# Editing a minibinder against a tail assembly chaperone

The surface we are looking at belongs to a tail assembly chaperone from Verrucomicrobiota. It is formed by two mostly helical stretches, one rich in acidic residues, the other mixing hydrophobic and basic side chains. A 63-residue minibinder lays two helices across it.

Here is the target: MNNEQQNMSHFIGGEDVEISKEINGKKTVFVKCLPVRCFAEYASIIDIEVELIALATDLTADQIDSLTPDDSGKIFNKIHELNFEPFTAWLKRKVAANRLKAQAFGIDLPKNTNENNGSLSAEQ

And here is the starting binder: MSDDEVIVIITISILAAIRDAYEKKNGPSREERRKFMEKVNENLDDYVFIAVIGYSIYKKLFG

Computed backbone of the complex, before any changes:
Amino acid sequence: MNNEQQNMSHFIGGEDVEISKEINGKKTVFVKCLPVRCFAEYASIIDIEVELIALATDLTADQIDSLTPDDSGKIFNKIHELNFEPFTAWLKRKVAANRLKAQAFGIDLPKNTNENNGSLSAEQ
Amino acid sequence: MSDDEVIVIITISILAAIRDAYEKKNGPSREERRKFMEKVNENLDDYVFIAVIGYSIYKKLFG
Repeated sequence: MNNEQQNMSHFIGGEDVEISKEINGKKTVFVKCLPVRCFAEYASIIDIEVELIALATDLTADQIDSLTPDDSGKIFNKIHELNFEPFTAWLKRKVAANRLKAQAFGIDLPKNTNENNGSLSAEQ
Repeated sequence: MSDDEVIVIITISILAAIRDAYEKKNGPSREERRKFMEKVNENLDDYVFIAVIGYSIYKKLFG
């Protein structure tokens, strides 16, 4: 079983999702925590349920097509539960860095203005 | 919705457009698309920067 492949590349985080019928001998589907290299693809299919299931589970195309709408939805929700927050946090860090880069190129960002705040201007 | 959240959405839209353009040219193979999108991911900072610039221009013109 393990033959010297116990490095990080063989550890996959995730959770099982209960479904209404057996696939691969069990009534659960394992939903993965996606690695960073998959996030551009994850983002590009963020709203495409079948593609997300194909990306984040080991189900075959035929197995995905055989899911009831309810089971498909449970898997879809779990995919986002596990991956959306880490993905958006990761992407927000890239956004913040790129906003600084834009400022270094002299690009004005939208929020630079307003002295006409009224009563609080003396405090600042 | 914060500026950073808007820029995230723009970036996601750019990535979706890149995926769609690839599929139109090369067909719908998941394996080939995945390999392509991993290469896109290696240059993700460029697409994020485009989203920042696009949003900045939009805000100057319409905001």

Every structure and binding effect you will meet is computed, and none has been measured. Each round edits the best design so far, and its edits carry forward only if the prediction improves.

## The charged contacts

Round 1, E38D + D45M, reduces predicted target engagement. On binder helix 2, the shorter D38 gives up a salt bridge to target R37, while M45 rests against target K94 without pairing with its charge. Either loss could be responsible.

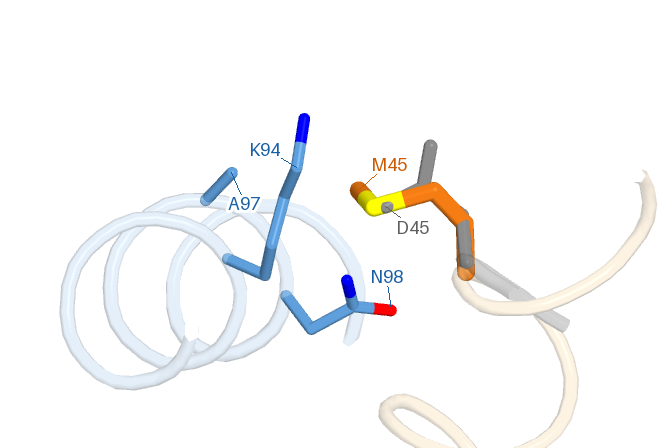
D45M is shown near target K94, A97 and N98, with the old side chain gray, the new one orange and target residues blue. These views use one predicted model apiece and draw its polar contacts as dashes; a bond that most other predictions lack is treated as absent in the text.

In round 2, I7E + R30A is predicted to weaken binding. E7, on helix 1, forms a salt bridge with target R99, but binder D3 and D4 lose theirs, suggesting competition for one charge. On helix 2, A30 surrenders the bridge to target E51.

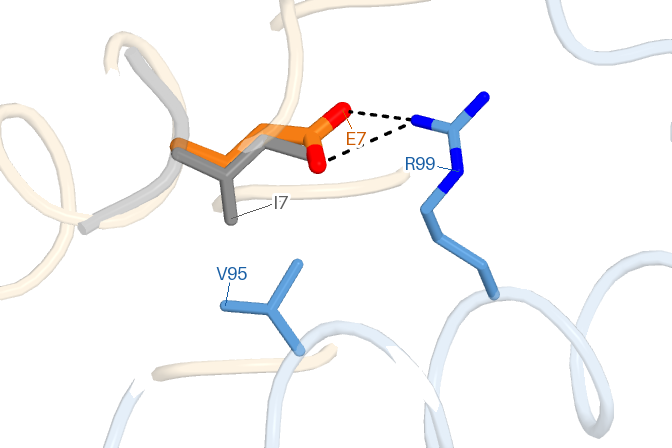
I7E appears beside target V95 and R99.

Round 3, D4L + D45V, is computed to be strongly affinity-reducing. L4 lies against target K92 and V95, and V45 makes a backbone hydrogen bond to target N98. These seem poor replacements for the aspartates' bridges to target R99 and K94.

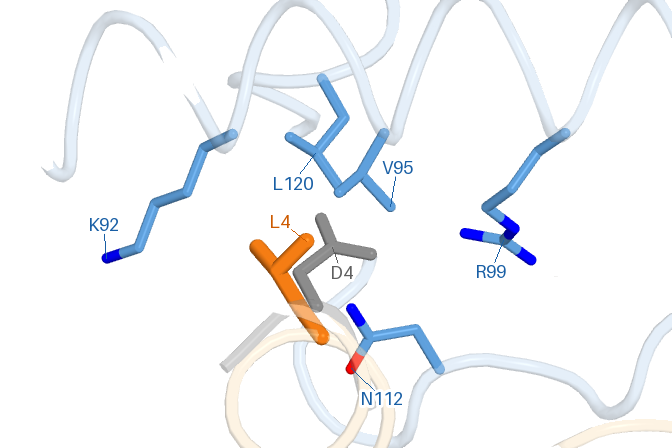
D4L is shown with target K92, V95 and R99.

Round 4 brings E5Y + V40Y, and predicted affinity falls sharply. Neither tyrosine finds a lasting partner. Binder V40 only grazed the target, so losing the bridge from binder E5 to target K92 is the more visible suspect.

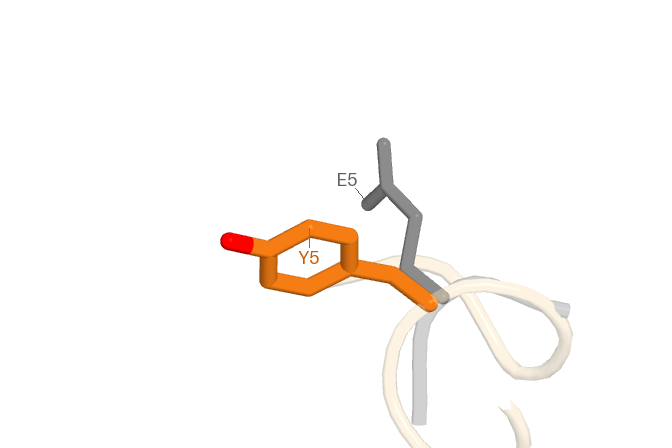
E5Y is shown with the old binder laid onto the new pose and no target residue close enough to draw.

## The faces of the two helices

Following L15Y + M37Q in round 5, the modelled complex is much less stable. The original side chains converge on target A40 from different helices. The variant cannot be placed reliably, so disrupted hydrophobic packing is only a guess.

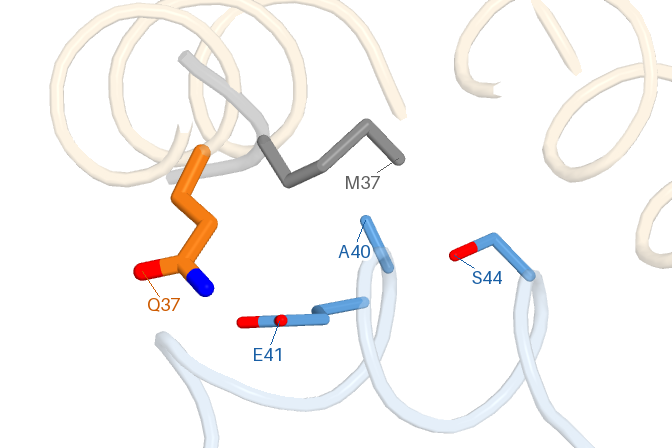
M37Q is laid onto the earlier design's pose, near target A40, E41 and S44.

Round 6, R34Y + M37Y, greatly reduces predicted engagement. Binder position 34 lets go of target E41, and position 37 shifts from target A40 toward S44 and I45. Binder L15 also leaves that alanine, so perhaps a ring fits poorly here.

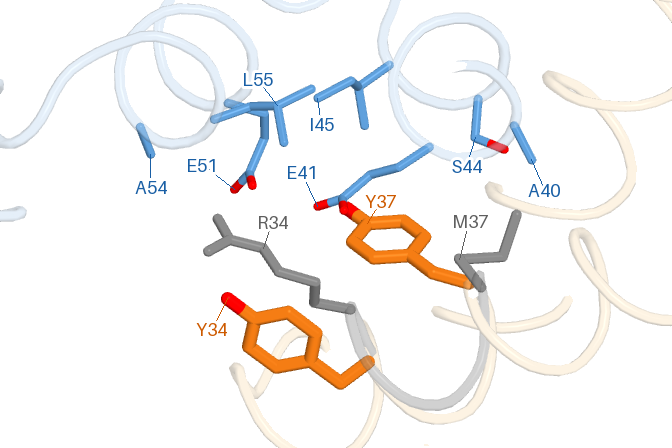
R34Y + M37Y is shown with target A40, E41, S44 and I45.

In round 7, R34N + V52A is expected to weaken binding greatly. N34 still meets target E41, but A52, on helix 2, exchanges target N98 and R99 for L109. Alanine may be too small to fill this site.

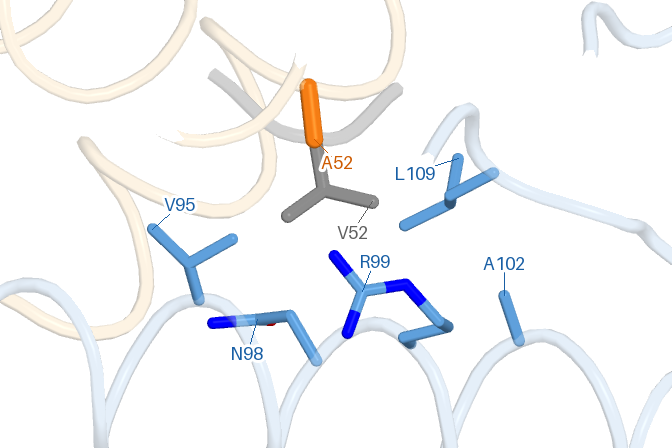
V52A appears among target N98, R99 and L109.

Round 8, T11Y + F49Y, is strongly affinity-reducing in the prediction. Y11 adds contacts with target A43 and F87, while Y49 loses target F105, and binder D3 and I7 lose their hold on target R99. The extra bulk may displace neighboring contacts.

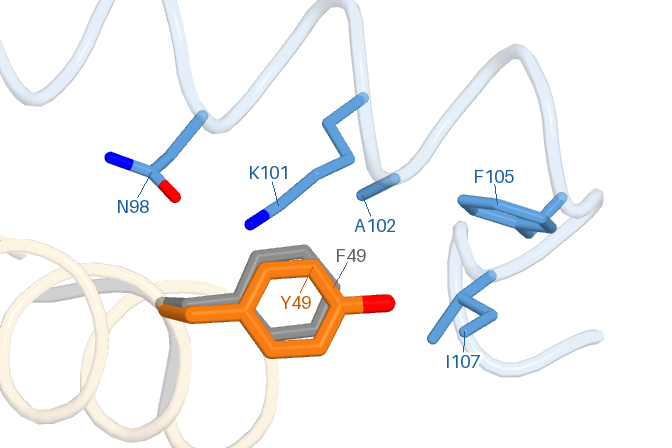
F49Y is shown near target K101, A102 and F105, with the old binder laid onto the new pose.

Round 9 brings M37N + D45Y, and predicted affinity drops steeply. The edits remove the methionine against target A40 and E41 and the charge paired with target K94. No trustworthy placement emerges, so we cannot read the new contacts.

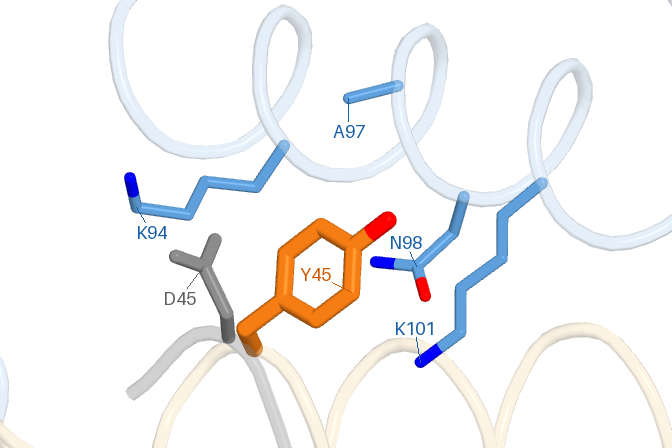
D45Y is shown with target K94, N98 and K101.

Following R33Q + V48F in round 10, the computed complex is far less stable. F48 keeps valine's contacts and adds target L91, but neutral Q33 loses the salt bridges to target E41 and E51. That acidic patch plausibly needs a positive partner.

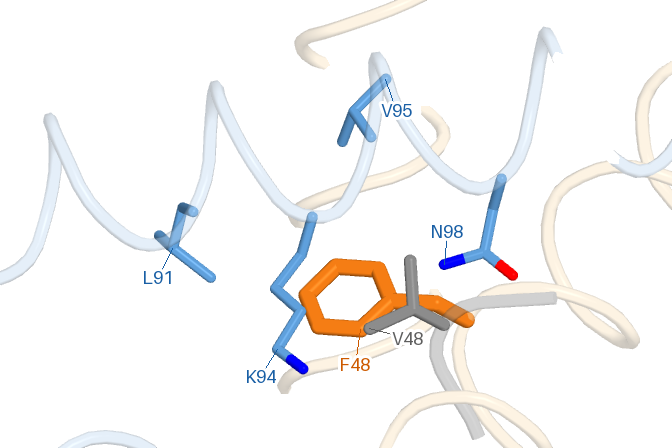
V48F appears among target L91, K94, V95 and N98.

Round 11, E38L + K59E, gives comparable predicted engagement. L38 stays against target R37 without the salt bridge, suggesting that this charge pair is dispensable. E59 merely brushes target P110, and binder R34 gains contacts with target A54 and L55, which may compensate.

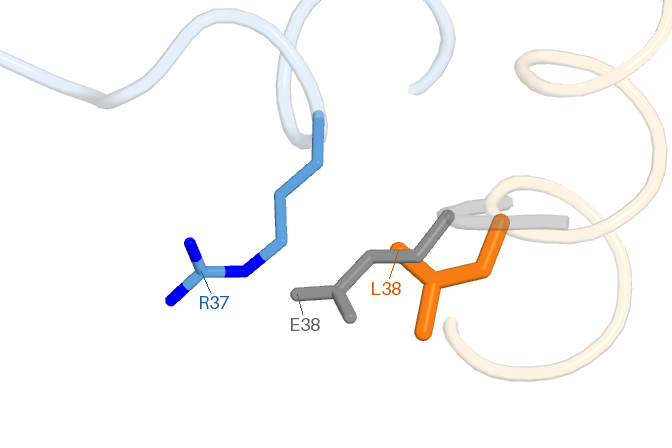
E38L is shown beside target R37.

In round 12, I12E + L15P is predicted to weaken binding severely. E12 abandons the hydrophobic packing against target A43 and F87, and P15 trades target A40 for A43. A charge in a greasy site and a proline within a helix are both likely costs.

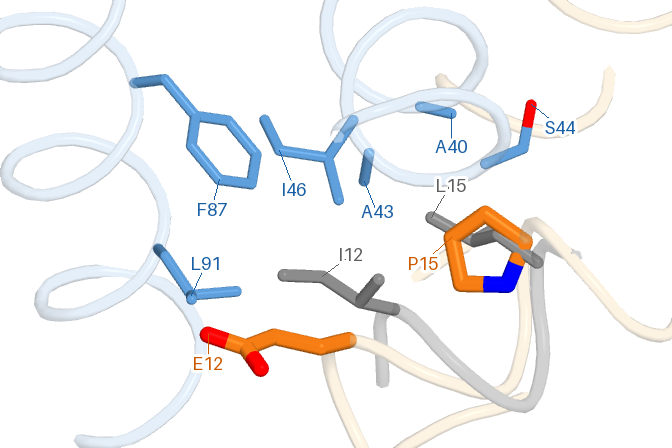
I12E + L15P is shown with target A40, A43, S44 and F87.

Round 13, L44F + Y55I, is computed to be roughly affinity-neutral. F44 adds target A40 and L91 to its contacts with W90 and K94, while position 55 remains unengaged. Lost salt bridges from helix 1 to target K92 and R99 may offset the gain.

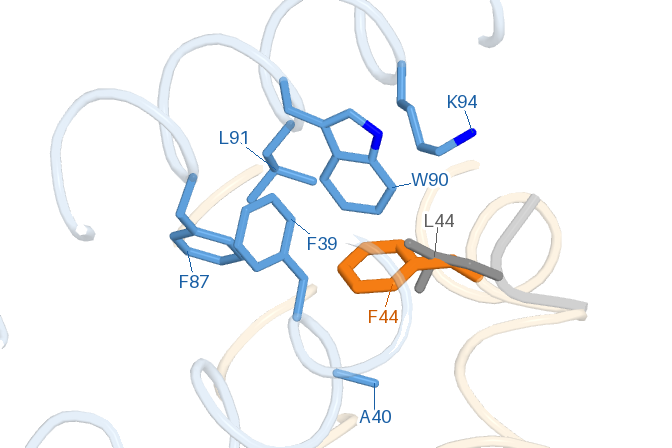
L44F appears among target A40, W90, L91 and K94.

## Helix 1 near target S44

Round 14 brings A16L + G27Y, and predicted affinity holds about level. Leucine touches target S44 just as alanine did, and Y27, in the binder's loop, finds no steady partner. Extra bulk seems to buy little here.

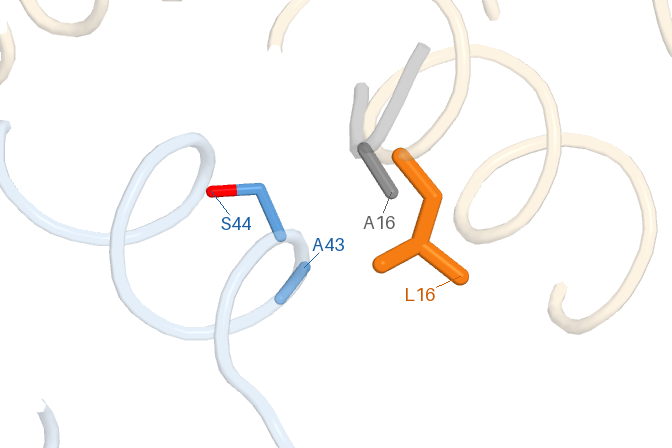
A16L is shown beside target A43 and S44.

Following L15I + R19I in round 15, the modelled complex is much less stable. I15 loses leucine's packing against target A40 and S44, while I19 keeps target S44 but loses I45. Isoleucine branches closer to the backbone than leucine, so shape may matter at position 15.

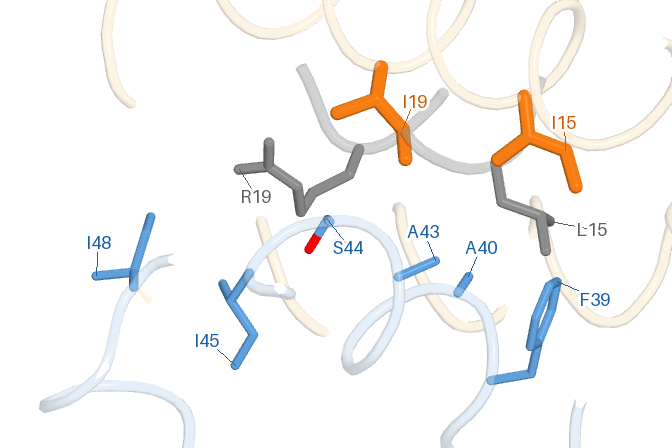
L15I + R19I is shown with target F39, A40, S44 and I45.

Round 16, A16K + A21E, improves predicted engagement. K16 keeps the contact with target S44 and reaches target D47 to form a salt bridge. E21 has no steady target contact, so the bridge is the likelier explanation, though no round separates the edits. Both carry forward.

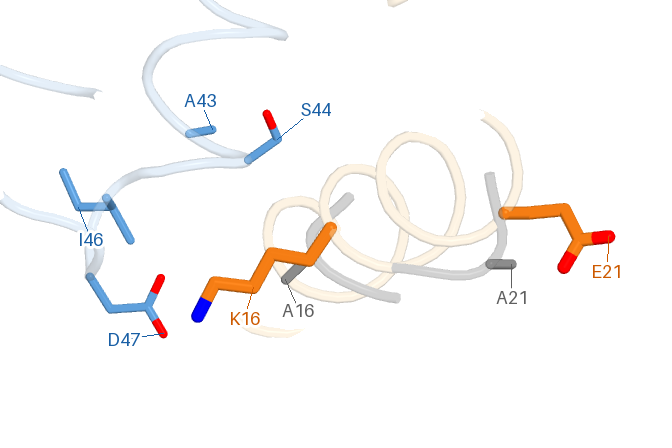
A16K + A21E is shown with target S44 and D47.

## Around target N98, R99 and the loop beyond

In round 17, D3F + R19K is predicted to strengthen binding. Binder D3 now only grazes target R99, whereas F3 lies against both R99 and P110, whose flat or nonpolar surfaces can suit a ring. K19 keeps target S44 but releases I45. We keep both edits.

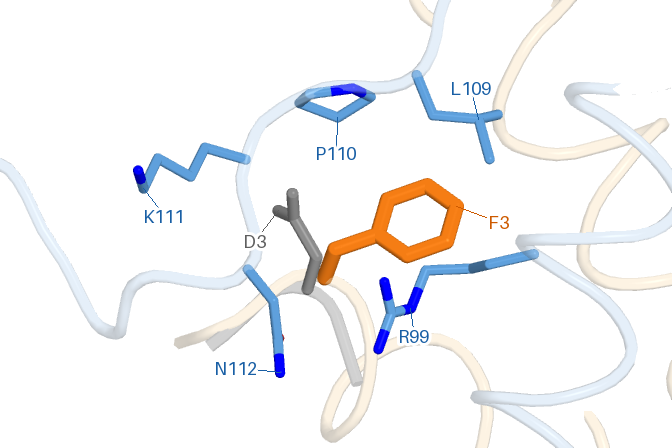
D3F appears near target R99, P110 and N112.

Round 18, L44I + V52I, is computed to be affinity-enhancing. I44 adds target L91 alongside W90 and K94. Position 52, left with just target L109 after the previous round, regains N98 and R99. These modest changes probably tighten the packing, and both stay.

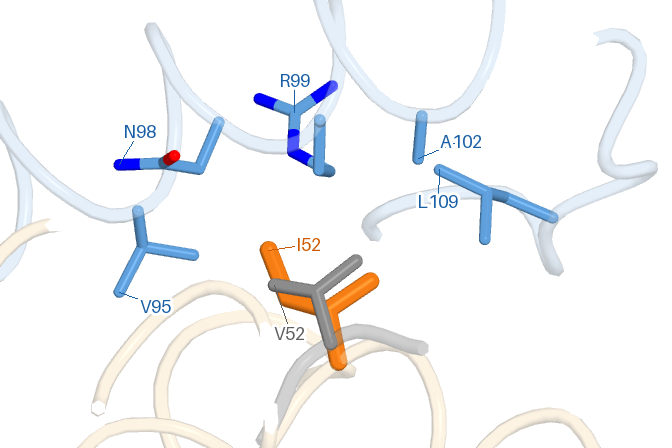
V52I is shown among target N98, R99 and L109.

Round 19 brings F49V + I53E, and predicted affinity is about the same. V49 retains only target N98, losing K101, A102 and F105, and E53 scarcely reaches target I107. The contacts do not explain why this costs so little. Neither edit is kept.

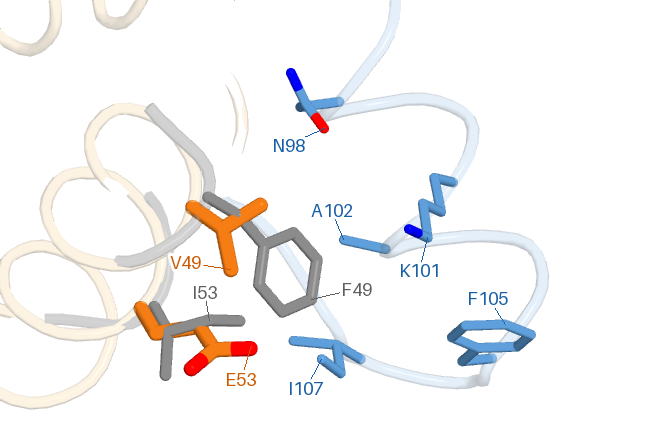
F49V + I53E is shown with target N98, F105 and I107.

## The whole interface

The best design overall comes from round 18 and carries D3F + A16K + R19K + A21E + L44I + V52I. It is predicted to bind far better than the start, with a confidently modelled interface.

Here is its sequence: MSFDEVIVIITISILKAIKDEYEKKNGPSREERRKFMEKVNENIDDYVFIAIIGYSIYKKLFG

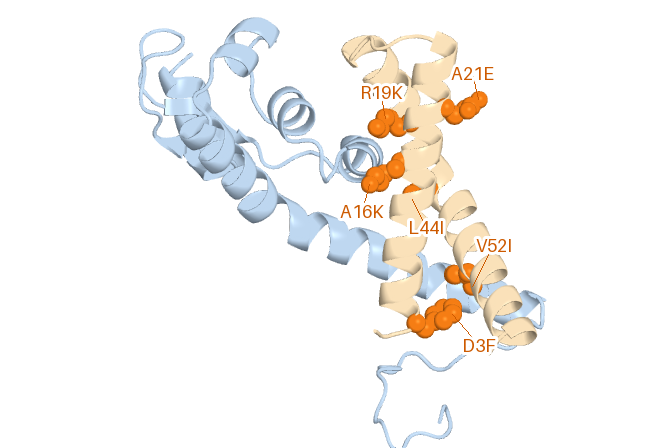
The final complex shows the target in pale blue, the binder in pale orange and the changed side chains as orange spheres.

So what does this target want? Because the edits come in pairs, each assignment is an inference. The predictions favor complementary charges: positive binder residues at 16, 30 and 33, facing target D47, E51 and E41, and acidic ones at 4, 5 and 45, facing target R99, K92 and K94.

They also favor well-fitted hydrophobic side chains: binder I12, L15 and M37 over target A40, A43 and F87, isoleucine at 44 beside target W90 and L91, isoleucine at 52 beside target N98 and L109, and phenylalanine at 3 against target P110. Binder positions 38 and 53 look more forgiving.

The predictions argue against stripping those matched charges, shrinking binder position 52, putting an acid at 12, or replacing binder L15 or M37. Bulk alone is no remedy, since added contacts often come with losses elsewhere.